# Minibinder variants against a *Paenibacillus* DinB-like protein

The target was a DinB-like domain-containing protein from *Paenibacillus*.

Target sequence: MTHNEDIRGQIYEAVSGLSSETLNLKPAEGKWSAVQIMEHLYLMEKAITAGIMQALAADSDTTAEPKPYQLTLDRSRFIDAPAHLVPAGEFIPLGDVRARLDQSRAALEAVLAQSDKDIWSRRVYPHPVFGMMDVAQWVDFVGIHEERHLAQLREALAAAV

Starting minibinder sequence: SNNYKDEDELFDELYRRYSERMRKMNGKDEFIRGFIKFFVKNNKEKTFDEAVRLFEKIVKRMQ

In silico complex, binder last:
């Protein structure tokens, strides 16, 4: 979680001092605004948390090979977000999307705290691209996914400011 | 103390008490129900009052 906390802190720092109006500007047609990127991170963290809850509910141990989910950092690869992870197109106040992110992180942390860390390598949930990943890999992936989108966020802000 | 009837009662009370607060954070009902179900399943050893107090603490961290 320390890396995940660092990446989330950099996201918050990147938007610090900017107005909701600025953060809602799209850098180009078909590109997400900063707040839309943040809404996507919220939706993804909720989805991952739900997947972790399902993995932890299993009655028996299952393992998965380490997966190359760090490839997610390579932004030259274009992967469309599933419909349920696409942010709404409407204006989102910064305070609202920040509160959503705080909520999704608190939910993830609550789920993890109610589990035995020793079983994370023995509970799995499928990733649509990488296949079966254990809970430990999913927790690390939260930060990797946010790191990919931090670069996107910085580009969107550079175009809008 | 925690049989499936007690679990259903705790689930219903937590959903009734907290679903609106959790929904205000743009929470989907499916997630809220899943989160409460997960909590109830993982706190079977607690009394009703202990579980409600713990859940209140969890929701406060979300706010």
């Amino acid at each position: 979680m320390t890396h995940n906390e660092d990446i989330r802190g950099q996201i918050y720092e990147a938007v610090s001092g900017l107005s909701s109006e600025t953060l809602n500007l799209k850098p180009a047609e078909g590109k997400w605004s900063a707040v839309q990127i943040m809404e996507h991170l919220y939706l993804m963290e909720k989805a991952i948390t739900a997947g972790i809850m399902q993995a932890l509910a299993a009655d028996s141990d299952t393992t998965a090979e380490p997966k190359p989910y760090q490839l997610t950092l390579d932004r030259s690869r274009f992967i469309d977000a599933p419909a349920h992870l696409v942010p709404a197109g409407e204006f989102i106040p910064l305070g609202d999307v920040r509160a959503r992110l705080d909520q999704s992180r608190a939910a993830l942390e609550a789920v993890l705290a109610q589990s035995d860390k020793d079983i994370w390598s023995r509970r799995v949930y499928p990733h649509p691209v990488f296949g079966m990943m254990d809970v430990a890999q999913w927790v690390d992936f939260v930060g990797i996914h946010e790191e990919r989108h931090l670069a996107q966020l910085r580009e969107a802000l550079a175009a809008a400011v | 103390s925690n049989n499936y009837k007690d679990e259903d009662e705790l689930f219903d009370e937590l959903y009734r008490r907290y679903s609106e607060r959790m929904r205000k954070m743009n929470g989907k009902d499916e997630f809220i129900r899943g989160f409460i179900k997960f909590f109830v399943k993982n706190n079977k050893e607690k009394t009703f009052d202990e579980a409600v107090r713990l859940f209140e603490k969890i929701v406060k961290r979300m706010q």

All structures and effects described here were computational predictions, and none was confirmed by experiment.

## Met22Val

Met22Val, in the binder's first helix, was predicted to impair binding relative to the starting design, which remained the baseline. Met22 had no consistent contact with the target, yet the valine variant could not be placed reliably. The contacts did not explain this, although a β-branched valine may have supported the helix less well.

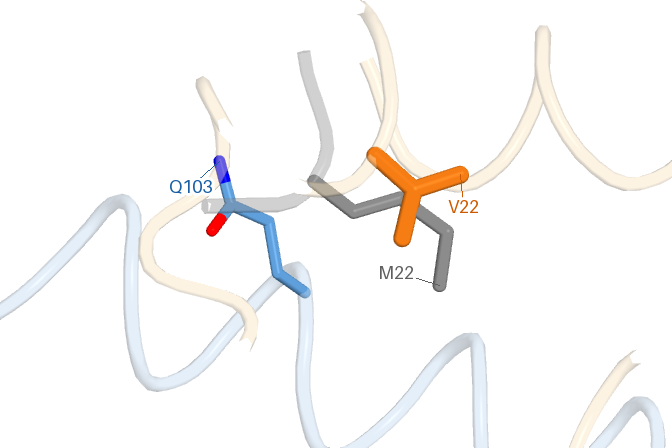
Met22Val is shown with target Gln103, with the old side chain in gray, the new one in orange and the target residue in blue. Each close-up shows one of several predicted models, with close polar atoms joined by dashes; a bond that most other predictions lack is treated as absent in the text.

## Met25Ala/Phe35Trp

Predicted affinity fell sharply with Met25Ala/Phe35Trp, which altered the first and second helices. In the baseline, Met25 lay against target Gln103 and made a backbone hydrogen bond to target Tyr42, while Phe35 covered target Ala107, Ala110 and Val111. The variant had no dependable binding mode. Lost packing at position 25 or crowding at position 35 could have been responsible, but their effects could not be separated.

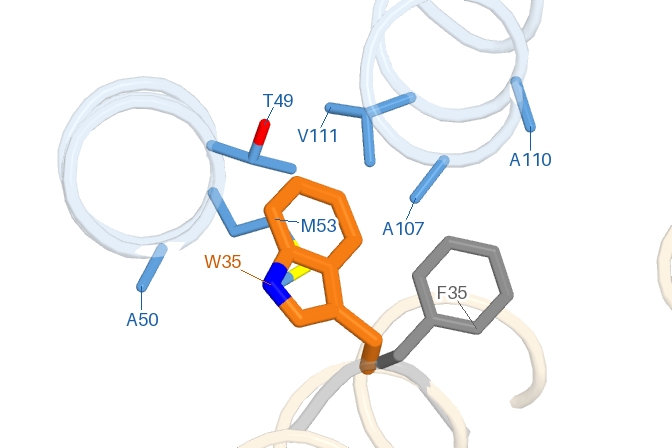
Phe35Trp is overlaid on the baseline pose, with target residues including Met53, Ala107, Ala110 and Val111.

## Asn26Arg

Asn26Arg, in the loop between those helices, ranked far lower than the baseline. Asn26 had formed a backbone hydrogen bond to target Tyr42 and rested against target Arg100. The variant's placement was uncertain, possibly because a long, positively charged side chain was unwelcome beside another arginine.

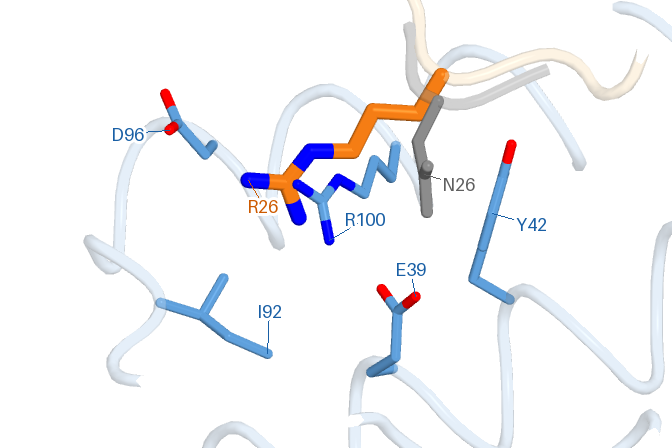
Asn26Arg is superimposed on the baseline pose, with target residues including Tyr42, Asp96 and Arg100.

## Met25Phe

Met25Phe was predicted to diminish binding greatly. Methionine had fitted against target Gln103, whereas phenylalanine yielded no well-defined complex. Both are hydrophobic, which suggested that this end of the first helix needed a slender, flexible side chain.

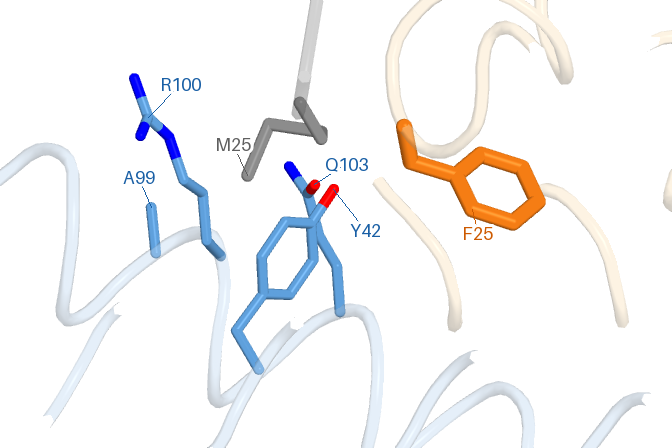
Met25Phe appears with target Tyr42, Ala99, Arg100 and Gln103.

## Asn26Thr

With the loop mutation Asn26Thr, predicted affinity fell steeply. No trustworthy pose emerged to show what became of the contacts with target Tyr42 and Arg100. Keeping a small, neutral, polar residue was apparently not enough in this version of the loop.

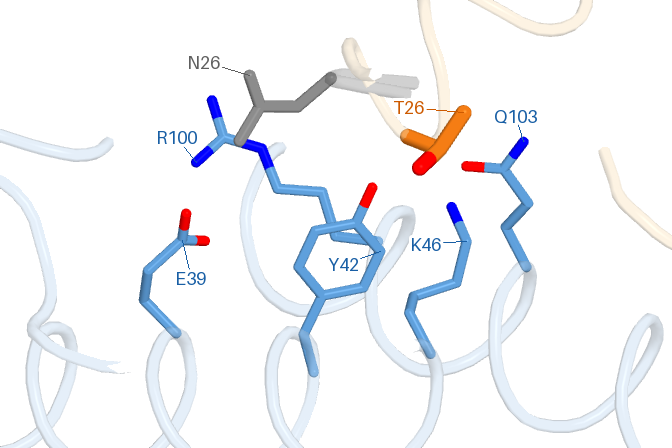
Asn26Thr is laid onto the baseline pose, with target residues including Tyr42, Lys46 and Arg100.

## Met62Ala

Met62Ala, near the end of the third helix, was predicted to impair binding severely. Met62 had reached across target Gln103, Ala106 and Ala107, and the shortened variant could not be positioned with confidence. A methyl group was probably too small to cover that surface.

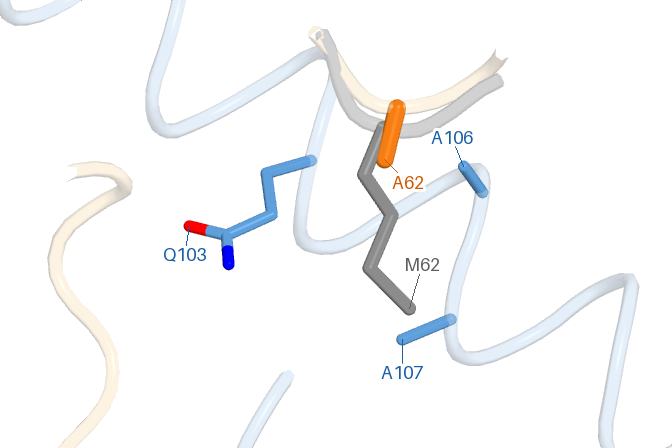
Met62Ala is overlaid on the baseline pose beside target Gln103, Ala106 and Ala107.

## Gly34Phe

The second-helix variant Gly34Phe ranked far lower. Gly34 had only grazed target Met53, and adding a ring left the binding mode unresolved. The helix may have approached the target too closely here to accommodate a bulky side chain.

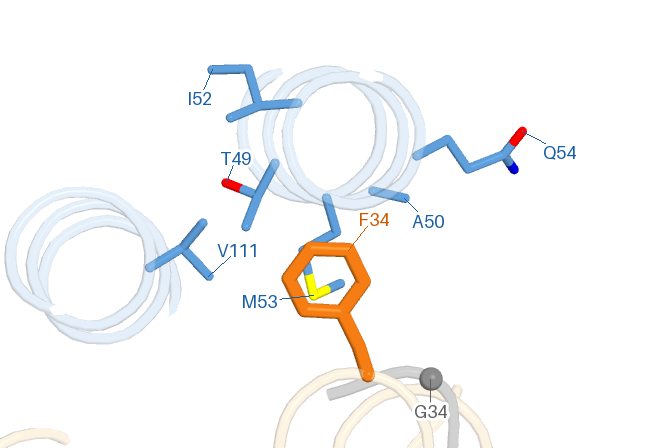
Gly34Phe is superimposed on the baseline pose, with target residues including Thr49, Ala50 and Met53.

## Met25Glu

A large fall in predicted affinity accompanied Met25Glu. The variant gave no reliable complex in which to follow the former contacts with target Tyr42 and Gln103. Glutamate is flexible, but its charge is costly to bury, which may have made it a poor substitute for methionine.

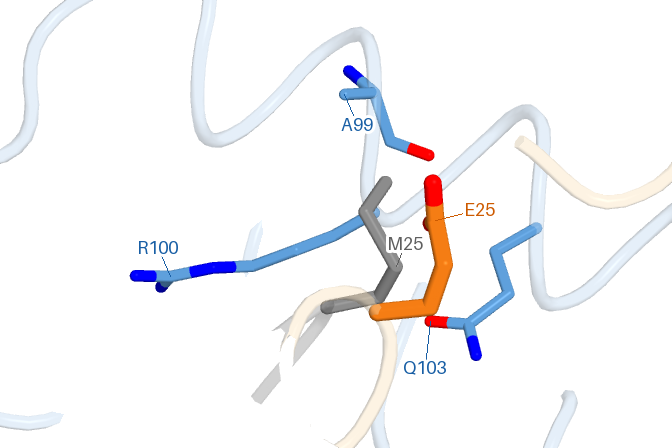
Met25Glu is laid onto the baseline pose beside target Ala99, Arg100 and Gln103.

## Phe38Pro

Phe38Pro, within the second helix, was predicted to diminish binding drastically. Phe38 had occupied a hydrophobic patch formed by target Met53, Leu56 and Val111, and the variant found no convincing pose. Proline removed the aromatic ring and, lacking a backbone amide hydrogen, probably disturbed the helix too.

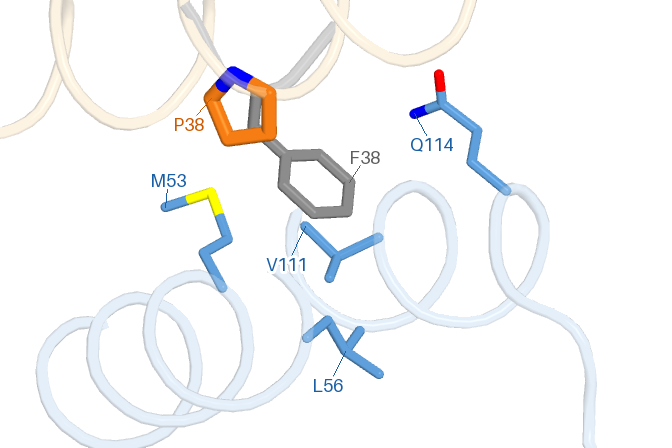
Phe38Pro is overlaid on the baseline pose with target Met53, Leu56, Val111 and Gln114.

## Phe35Leu

Phe35Leu ranked far lower, so the starting design was still the baseline. Phenylalanine had spanned target Ala107, Ala110 and Val111, whereas the leucine variant's position was uncertain. Alanines project little from a helix, and leucine may have lacked the reach and breadth to cover them.

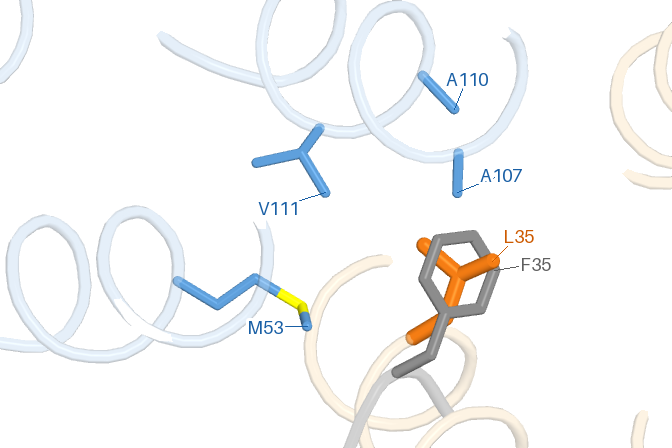
Phe35Leu appears with target Met53, Ala107, Ala110 and Val111.

## Asn26Thr/Gly27Phe

The paired loop mutations Asn26Thr/Gly27Phe were predicted to improve binding, and both entered the baseline. Gly27 had only brushed target Tyr42 and Lys46, but Phe27 nestled against target Lys46, Gln103 and Ala107. Thr26 hydrogen-bonded to target Tyr42, while binder Met25 lost its backbone hydrogen bond to that residue.

Because Asn26Thr alone had ranked far lower, adding Phe27 accounted for the reversal, plausibly by anchoring the loop on a surface that glycine left uncovered. Gly27Phe was not examined alone, so whether threonine was preferable to asparagine beside it remained unknown.

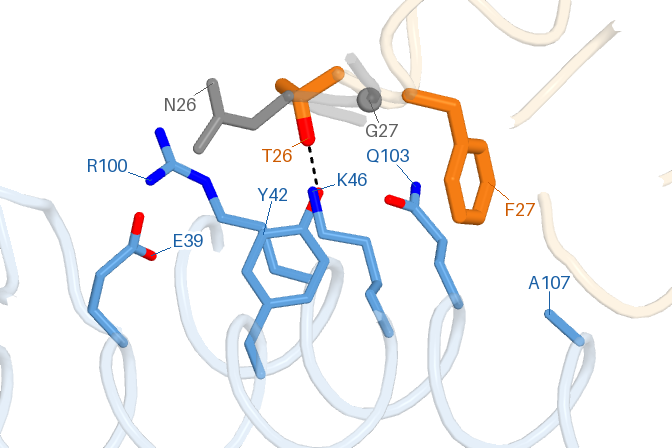
Asn26Thr/Gly27Phe is shown with target residues including Tyr42, Lys46, Gln103 and Ala107.

## Lys28Asp

Predicted affinity rose with Lys28Asp, in the same loop, and the mutation was carried forward. Lys28 had made no persistent contact, whereas Asp28 lightly touched target Lys46. Binder Thr26 also gained a backbone hydrogen bond to target Tyr42. Exchanging a positive charge for a negative one near the target's lysine probably eased the loop's approach.

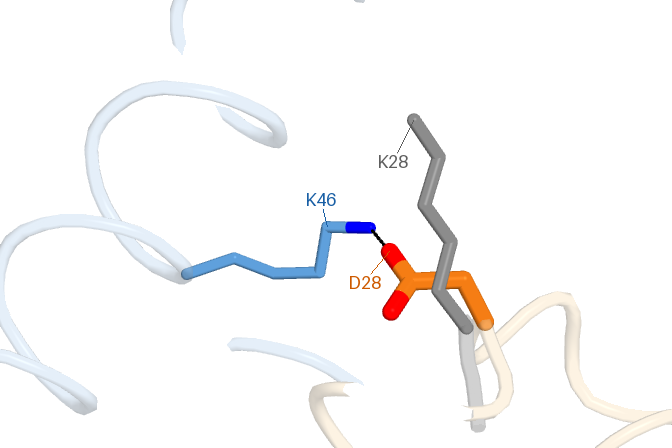
Lys28Asp is shown with target Lys46.

## Met25Tyr

Met25Tyr was predicted to impair binding greatly and was not retained. Tyrosine still lay against target Gln103, but the binder shifted. Its Ile58 now met target Ala106 and Glu109, its Met62 met target Arg105, and both Phe35 and Met62 lost contact with target Ala107. The bulky ring seemed to be accommodated at the expense of central packing, consistent with the poor result for phenylalanine here.

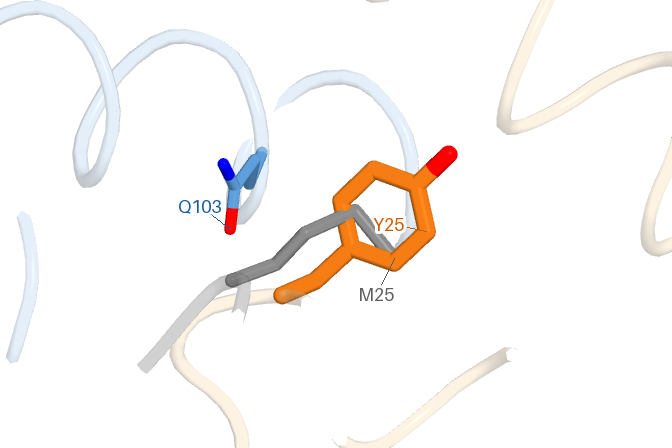
Met25Tyr appears with target Gln103.

## Asn42Met

Asn42Met, late in the second helix, was predicted to boost binding and became part of the baseline. Asn42 had scarcely reached target Gln114, whereas the longer methionine packed against it. Elsewhere, binder Phe35 gained contact with target Met53, and binder Lys41 settled against target Ala57 and formed a salt bridge with target Asp59. The benefit may therefore have come partly from closer seating of the whole helix.

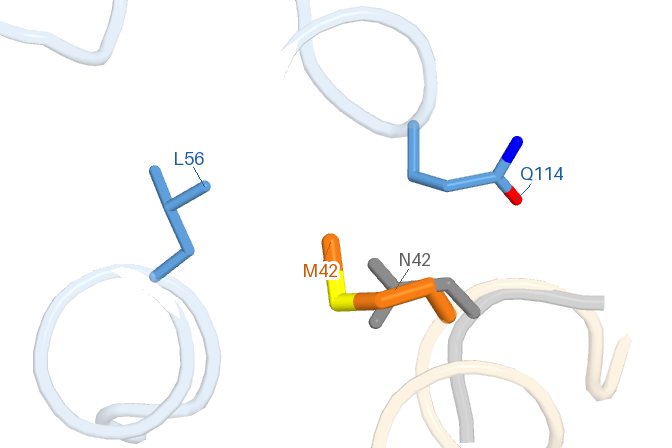
Asn42Met is shown with target Leu56 and Gln114.

## Phe38Leu

Phe38Leu ranked far lower than the updated baseline and was set aside. Leucine kept the contacts with target Met53, Leu56 and Gln114 but exchanged Val111 for Ala57. Binder Met42 slid from target Gln114 to Ser115, while in the loop Thr26 lost its backbone hydrogen bond to target Tyr42 and Phe27 left target Lys46. A new backbone hydrogen bond from binder Phe39 to target Gln114, and packing of binder Met62 against target Ala110, did not compensate. The aromatic ring probably helped to keep the wider interface aligned.

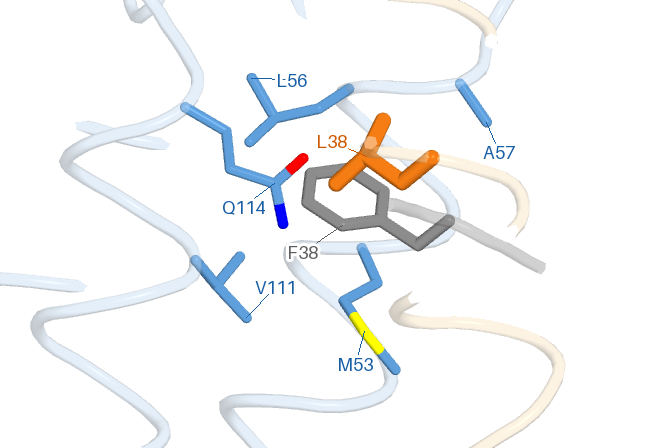
Phe38Leu appears with target Met53, Leu56, Ala57, Val111 and Gln114.

## Thr26Gly

Predicted affinity fell with Thr26Gly, leaving the baseline unchanged. Thr26 had hydrogen-bonded to target Tyr42 through both backbone and side chain and leaned on target Arg100, whereas glycine merely skimmed target Gln103. Binder Met25 gained a backbone hydrogen bond to that glutamine, but Phe27 lost contact with target Lys46 and Met42 with target Gln114. Removing the side chain probably both detached and loosened this part of the loop.

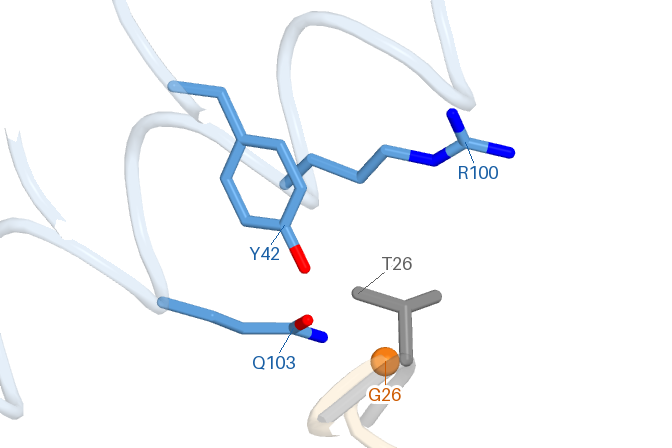
Thr26Gly is shown with target Tyr42, Arg100 and Gln103.

## Asn26Thr/Gly27Phe/Lys28Asp/Asn42Met

The best design in the series carried Asn26Thr/Gly27Phe/Lys28Asp/Asn42Met and ranked far higher than the start. Its interface was predicted with confidence and included a salt bridge between binder Asp28 and target Lys46.

Final minibinder sequence: SNNYKDEDELFDELYRRYSERMRKMTFDDEFIRGFIKFFVKMNKEKTFDEAVRLFEKIVKRMQ

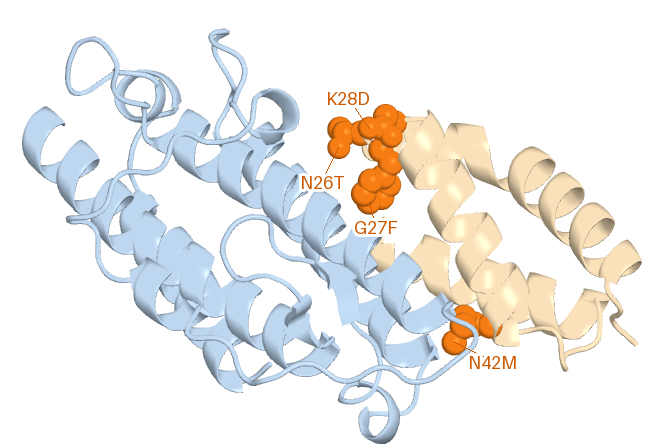
The final complex is shown with the target in pale blue, the binder in pale orange and side chains that differ from the start as orange spheres.

The predictions favored an aromatic face on the binder's second helix, with Phe31, Phe35 and Phe38 covering the hydrophobic surface around target Met53, Leu56, Ala107 and Val111. Flexible methionines suited the margins: Met25 against target Gln103, Met42 against target Gln114 and Met62 against target Ala106 and Ala107. In the loop, the preferred combination was a threonine at position 26 bonding to target Tyr42, a phenylalanine at 27, and an acidic residue at 28 facing target Lys46. Binder Lys41 and Asn43 added polar links to target Asp59 and Gln114, respectively, although, like Phe31, they were never varied.

The same predictions argued against leucine at binder position 35 or 38, proline at 38, a bulky ring at 34 and valine at 22. They also disfavored aromatic or acidic residues at 25, truncation at 62, arginine or glycine at 26, and threonine at 26 without the neighboring phenylalanine.